# Mutational analysis of a minibinder against a Comamonas excisionase

Target, an excisionase from Comamonas (possibly one domain of it): MSSIELEAPQPVYLAADRYVTIRVYSAISGFTIKAIQRKIESGVWIQKREWVRAPDGHIFIDREGVQQWLTRGV

Starting design, an 80-residue minibinder: SEELALILRFETAMRNLRAAKGTPAQDAAWNELMAVKREMRAKLSKAGKKLAKKVMKKQKSVFAAYWGPDYDDDDFDDDQ

Predicted starting complex, target first:
Amino acid sequence: MSSIELEAPQPVYLAADRYVTIRVYSAISGFTIKAIQRKIESGVWIQKREWVRAPDGHIFIDREGVQQWLTRGV
Amino acid sequence: SEELALILRFETAMRNLRAAKGTPAQDAAWNELMAVKREMRAKLSKAGKKLAKKVMKKQKSVFAAYWGPDYDDDDFDDDQ
């Protein structure tokens, strides 16, 4: 009955982050890690559209970018 | 051979990407490696792909440095 359970402080609700690691995105999306890697390596997903590089070189998936890719811009 | 030259280019691209980490050159090195990998997938024979896997395994630290712990190193399977 309290809305506290739905508030952002719960750890699982860090999924509100726009940018997630490949492992997290695989876990929440149904794409395998291999499938995500292949989309990045093939250029189907484009840097700064579906994924970005952190300053240390690590890759993060842009969840909003992938959603736009799936819907082809609505 | 053309396959061996491409695999050498792959090894060089991985070495360059490792050296470029955290510098302005890393995006260019990344793009070159991705281009080489796409060419290899299109052109390498099965024997060439096996050699490429051996070369890639020797450079696993490069992939971990950029892909992080999520990297799946099962590249150059014929049908993935």

The target site combined hydrophobic side chains (Ile22, Ile33, Ile40, Trp51, Ile59) with basic ones (Arg23, Lys34, Arg53), a helix presenting Gln37 and Glu41, and a loop containing Pro55 and Asp56. The binder met it with its second and third helices, the loop preceding them and an acidic tail. All structures, and every gain, loss or tie described here, were estimated by computation rather than measured.

## Trial 1: D27L, D70K, D74E

In the starting design, binder Asp27 formed a salt bridge with target Arg23's fellow basic residue Arg53, Asp70 hydrogen-bonded to the backbone of target Arg23, and Asp74 grazed target Lys34 and Arg38. With the three mutations, the modelled complex seemed more loosely bound, and they were dropped.

The variant could not be placed reliably on the target. Removing acids beside two target arginines plausibly cost electrostatic attraction.

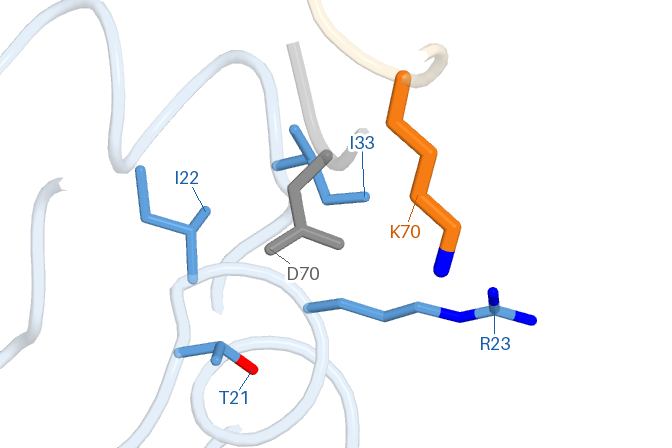
D70K overlaid on the earlier pose near target Ile22, Arg23 and Ile33, with the old side chain gray, the new one orange and target residues blue. Only one of the repeated predictions is pictured each time, with dashes for its possible hydrogen bonds; only those that persist from model to model count as bonds in the text.

## Trial 2: K21R, K54E

Binder Lys21, in a loop, hydrogen-bonded to the backbone of target Asp56, while Lys54 in helix 3 had no lasting target contact. Predicted binding held steady versus the running best, which was retained.

Arg21 kept the hydrogen bond, suggesting that either long, basic side chain could serve as its donor. Glu54 stayed off the interface.

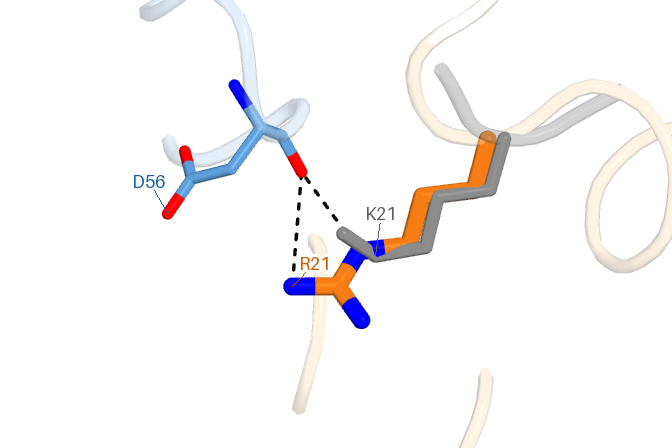
K21R beside target Asp56.

## Trial 3: W30A, R38D, D77N

On binder helix 2, Trp30 lay against target Trp51, Arg53 and Ile59, and Arg38 hydrogen-bonded to the backbone of target Glu41. Tail residue Asp77 had no stable partner. Versus the running best, the variant was predicted to bind worse and was discarded.

No dependable binding mode emerged. Alanine probably left the indole's space unfilled, and aspartate could not replace arginine as a donor, but these effects were not separated.

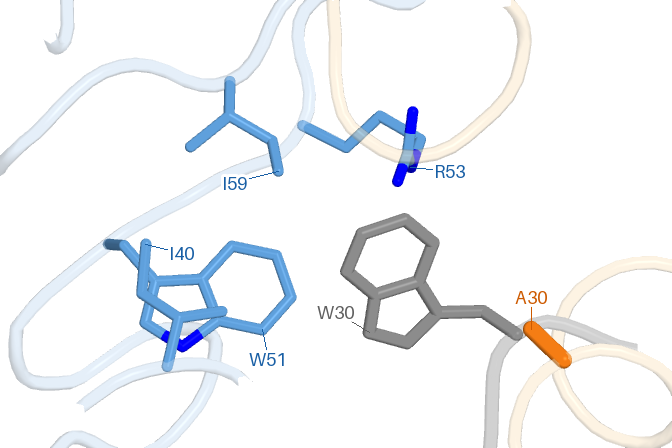
W30A with target Ile40, Trp51, Arg53 and Ile59.

## Trial 4: R41N, A65M, Y66R

Binder Arg41 rested against the like-charged target Arg38, Ala65 brushed target Asp56 and His58, and Tyr66 made a backbone-to-backbone hydrogen bond with target Ile59. Grafting the mutations onto the running best loosened its predicted grip, so they were rejected.

The pose was too uncertain to assign contacts. A backbone bond needs no particular side chain, but Arg66 may have been poorly tolerated near target Arg53.

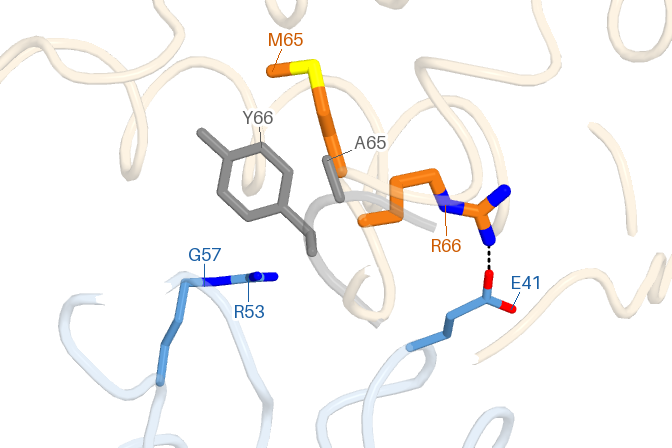
Y66R and A65M with target Glu41, Arg53 and Gly57.

## Trial 5: W67Y, D72E, D73V

Binder Trp67, on helix 3, contacted target Ile22, Gln37, Ile40, Glu41 and Ile59. In the tail, Asp72 touched target Lys34 and bonded through its backbone to target Gln37, while Asp73 was unengaged. In short, predicted binding was far better, and this variant became the running best.

Tyr67 gave up target Ile40 but hydrogen-bonded to target Glu41. The longer Glu72 also reached target Ile33, and Val73 skimmed target Lys34. The new bond, added packing or reduced charge crowding in the tail could each have contributed.

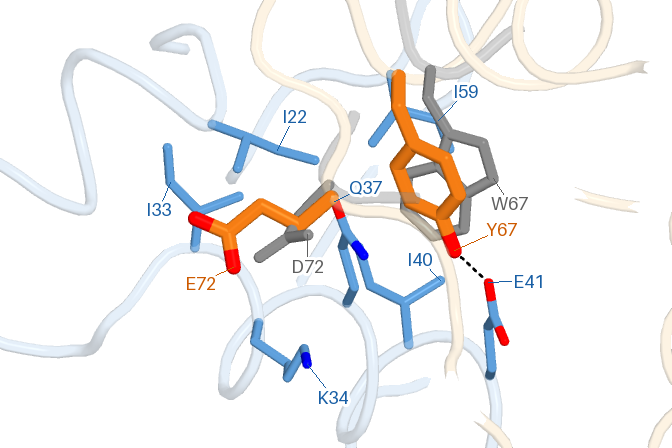
W67Y and D72E with target Ile22, Ile33, Lys34, Gln37, Glu41 and Ile59.

## Trial 6: K37E, E72T, D74L

Target Glu41 formed a salt bridge with binder Lys37 and lay near the like-charged binder Asp74. Binder Glu72 leaned on target Ile33 and Lys34. Relative to the running best, the mutations greatly lowered computed affinity and were not kept.

Glu37 set an acid against target Glu41, and Thr72 retained only the backbone bond. These changes apparently outweighed any benefit from Leu74, which settled against target Lys34, Gln37, Arg38 and Glu41.

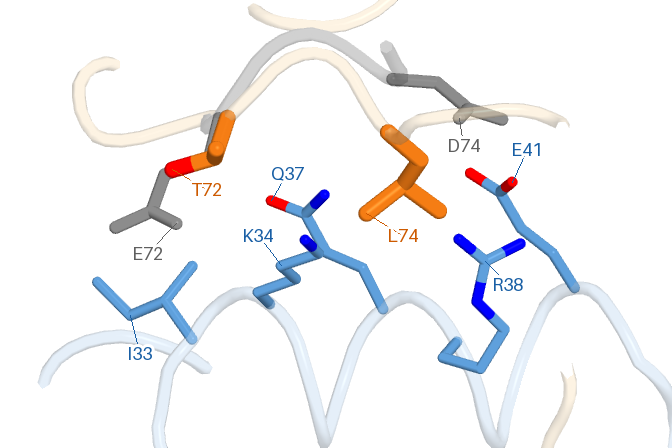
D74L and E72T with target Ile33, Lys34, Gln37, Arg38 and Glu41.

## Trial 7: Q26T, D27A, E72Y

Binder Gln26 touched target Arg53 and bonded to the backbone of target Pro55. Asp27 paired with target Arg53 and Gln47, and Glu72 contacted target Ile33 and Lys34. With these mutations, the modelled complex seemed less tightly bound, and the running best stood.

Thr26 kept only its packing, Ala27 lost both partners, and Tyr72 no longer reached target Ile33. Losing acids near two basic target residues was a likely cause.

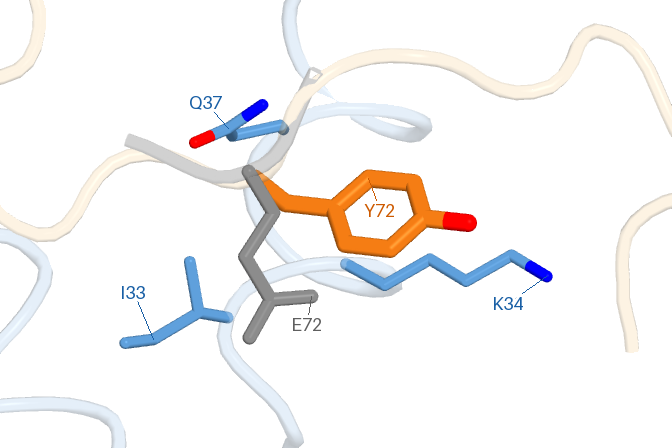
E72Y with target Ile33, Lys34 and Gln37.

## Trial 8: D27N, R38E, Q80D

Binder Asp27 engaged target Gln47 and Arg53, binder Arg38 bonded to the backbone of target Glu41, and the binder's terminal Gln80 touched target Arg38. Predicted binding deteriorated versus the running best, and the mutations were dropped.

Asn27 offered target Arg53 a hydrogen bond in place of a salt bridge, Glu38 lost the bond to the target backbone, and Asp80 disengaged. This fitted a preference for negative charge at binder position 27 without isolating it.

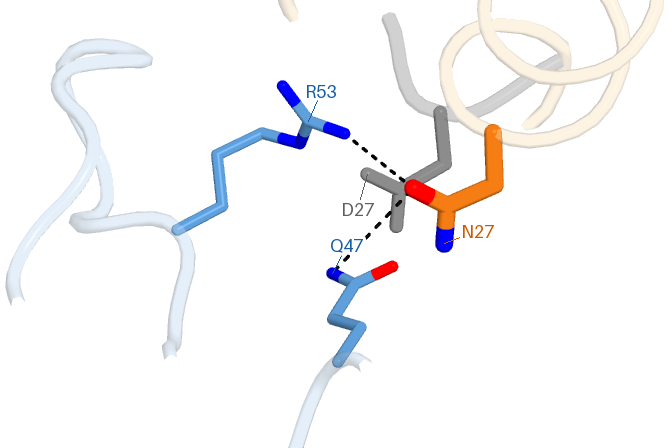
D27N with target Gln47 and Arg53.

## Trial 9: Q26E, Y67W, E72D

Binder Gln26 contacted target Arg53 and Pro55. Tyr67, bonded to target Glu41, and Glu72, against target Ile33 and Lys34, reverted to their starting identities. Versus the running best, the variant was predicted to bind about equally well and was not adopted.

Trp67 traded the hydrogen bond for contact with target Ile40. Binder Glu26, Asp72 and Arg41 formed salt bridges with target Arg53, Lys34 and Glu41, respectively. These may have offset the reversions, or the retained Val73 may have supplied much of the gain in trial 5.

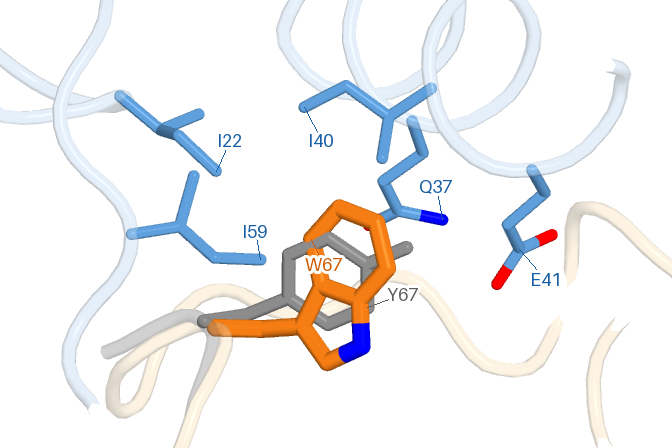
Y67W with target Ile22, Gln37, Ile40, Glu41 and Ile59.

## Trial 10: K21F, Q26R, Y66T

Binder Lys21, Gln26 and Tyr66 hydrogen-bonded to the target backbone at Asp56, Pro55 and Ile59, respectively. Introducing the mutations into the running best sharply loosened its predicted grip, and they were rejected.

No reliable pose was found. Phenylalanine lacks a side-chain donor, Arg26 may have repelled target Arg53, and threonine offers less packing surface than tyrosine.

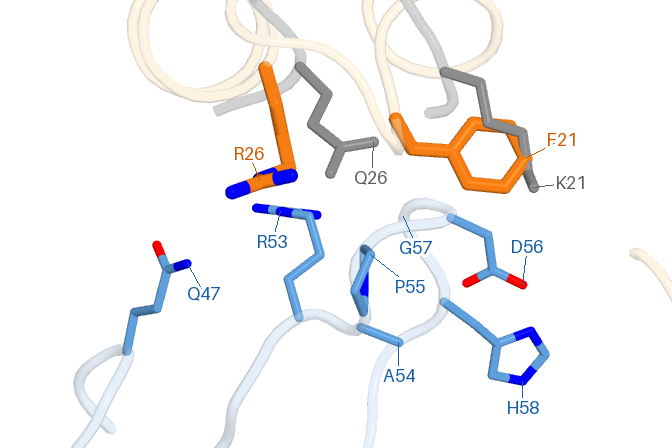
Q26R and K21F overlaid on the earlier pose near target Arg53, Pro55 and Asp56.

## Trial 11: V36I, D77G

Neither binder Val36, in helix 2, nor Asp77, in the tail, touched the target consistently. In a word, predicted binding was better, and both mutations were carried forward.

The new residues also stayed clear of the target, although binder Tyr66 gained contact with target Arg53. The contacts offered no direct explanation; altered helix packing or tail flexibility remained possible.

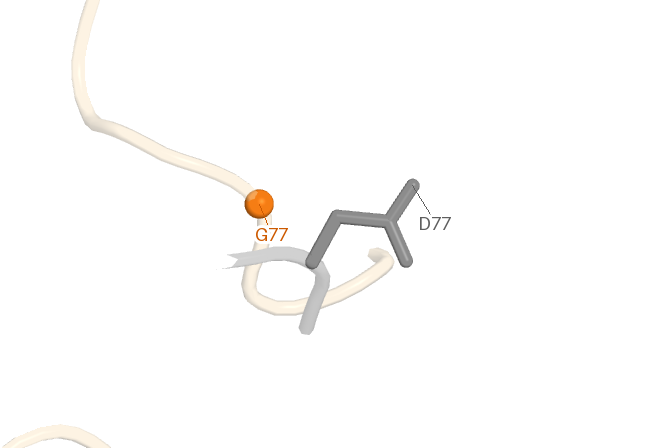
D77G, with no target residue close enough to be drawn.

## Trial 12: K21R, Q59H, F63M

Binder Lys21 lay against target Asp56 and bonded to its backbone, whereas Gln59 and Phe63 in helix 3 had no persistent target partners. Relative to the running best, computed affinity was raised, and all three mutations were kept.

Arg21 reproduced the lysine's contacts, His59 remained unengaged, and Met63 only grazed target Glu41. Because K21R had brought no gain alongside K54E in trial 2, the helix 3 mutations may have mattered, though the contacts did not show how.

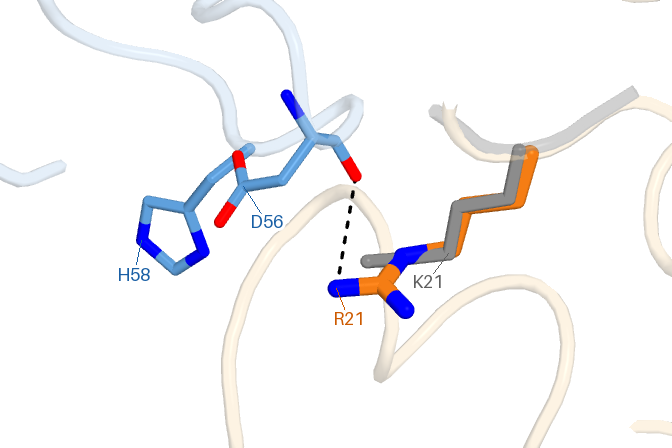
K21R with target Asp56 and His58.

## Trial 13: R21M, A65Q

Binder Arg21 held the backbone of target Asp56, and Ala65 lightly touched target His58. With both mutations, the modelled complex seemed more loosely bound, so neither was retained.

Met21 rested on target Gly57 without a hydrogen bond, Gln65 remained peripheral, and binder Gln26 lost its bond to target Pro55. Methionine is long but offers neither charge nor a donor, which probably suited this acidic target loop less well.

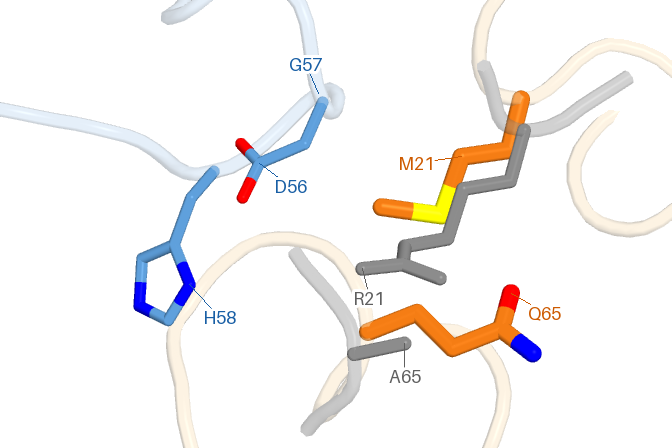
R21M and A65Q with target Asp56, Gly57 and His58.

## Trial 14: A47K, L51V

Binder Ala47 and Leu51, in helix 3, lay outside the interface. Predicted binding was essentially unchanged versus the running best, which stayed in place.

Neither Lys47 nor Val51 engaged the target, consistent with a tolerant stretch of helix.

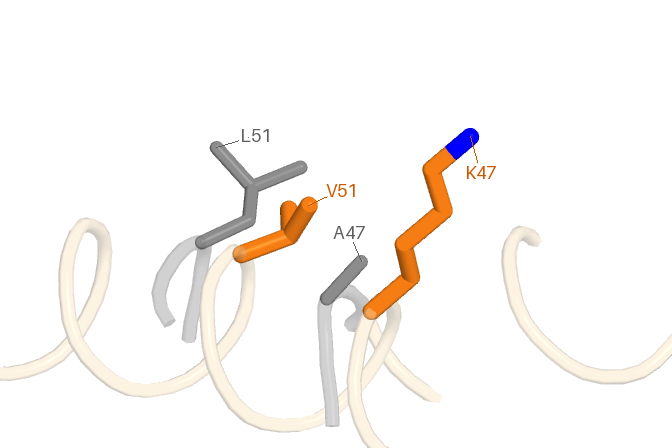
A47K and L51V, with no target residue close enough to be drawn.

## Trial 15: E72F, D78E

Binder Glu72 lay across target Ile33 and Lys34, while Asp78 had no regular partner. Versus the running best, the variant was predicted to bind worse and was set aside.

Phe72 kept target Lys34 and the backbone bond to target Gln37 but lost target Ile33. Glu78 added no contact, and binder Gln26 again released target Pro55. Asp72 had also lacked the Ile33 contact in the neutral trial 9, so the missing charge near target Lys34 seemed the likelier cause.

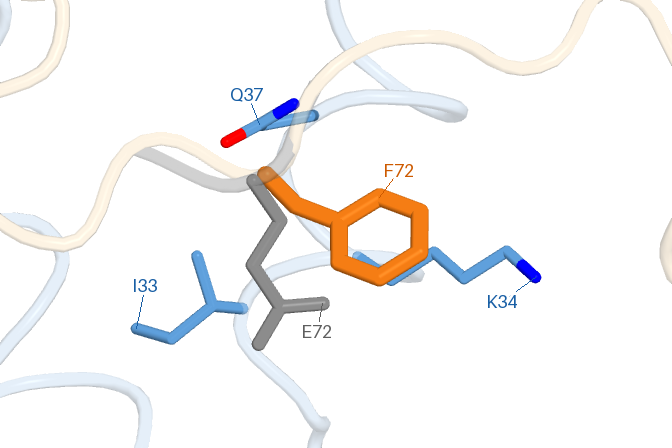
E72F with target Ile33, Lys34 and Gln37.

## Trial 16: R21W, Y71I

Binder Arg21 bonded to the backbone of target Asp56, and tail residue Tyr71 sat against target Gln37. Placing the mutations on the running best greatly weakened its predicted grip, and they were discarded.

Trp21 spread over target Asp56, Gly57 and His58 without the hydrogen bond, and Ile71 only brushed target Ile33 and Gln37. The bond from binder Gln26 to target Pro55 also disappeared. Broader contact at position 21 apparently could not compensate for these losses.

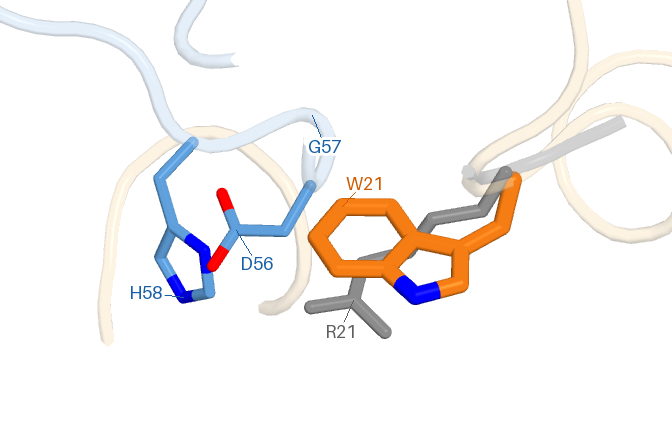
R21W with target Asp56, Gly57 and His58.

## Trial 17: E3Q, R18K, M56D

Binder Glu3 and Arg18 in helix 1, and Met56 in helix 3, made no sustained target contact. In sum, the predicted effect was neutral, and the running best was retained.

The replacements were equally uninvolved. Binder Gln26 lost its contacts and Asp27 its bond to target Gln47, while binder Lys37 and Arg41 gained packing against target Glu41 and Arg38, respectively. The lost interactions were presumably minor or compensated.

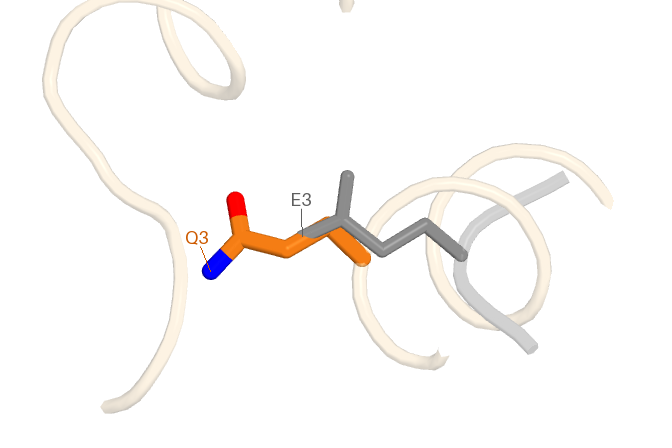
E3Q, with no target residue close enough to be drawn.

## Final design and target preferences

The overall best was the design from trial 12: SEELALILRFETAMRNLRAARGTPAQDAAWNELMAIKREMRAKLSKAGKKLAKKVMKKHKSVMAAYYGPDYEVDDFGDDQ

It carried K21R, V36I, Q59H, F63M, W67Y, D72E, D73V and D77G. Its interface was modelled with confidence, and it was predicted to bind far better than the starting design.

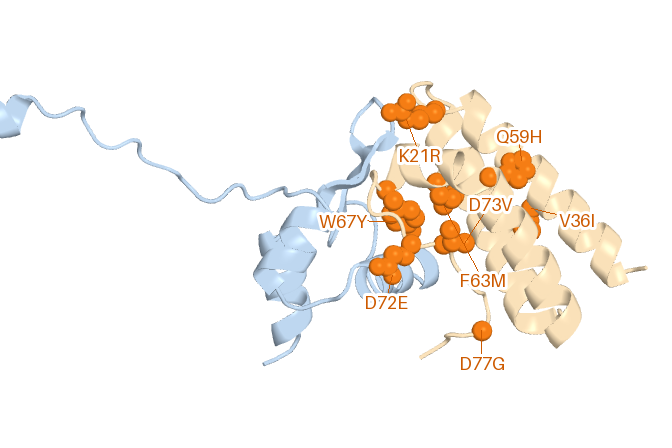
The final complex, with the target pale blue, the binder pale orange and side chains that differ from the start as orange spheres.

Because mutations were always tested in groups, preferences at single positions remained inferences. The predictions favored an aromatic center on the binder: Trp30 against target Arg53 and Ile59, Tyr66 with its backbone paired to target Ile59, tyrosine or tryptophan at 67 over target Ile22 and Ile59, and Tyr71 against target Gln37.

Around that center, they favored complementary charges and hydrogen-bond donors. Binder acids at 27 and 70 faced target Arg53 and Arg23, respectively, and those at 72 and 75 faced target Lys34. Binder Lys37 and Arg38 held the side chain and backbone of target Glu41, while lysine or arginine at 21 bonded to the backbone of target Asp56.

The predictions disfavored variants that placed hydrophobic residues at binder position 21, removed the acid at 27 or 72, reversed the charge at 37, 38 or 70, or stripped aromatic rings from the center. Against this target, extra nonpolar contact was not predicted to repay the loss of a matched charge or hydrogen bond.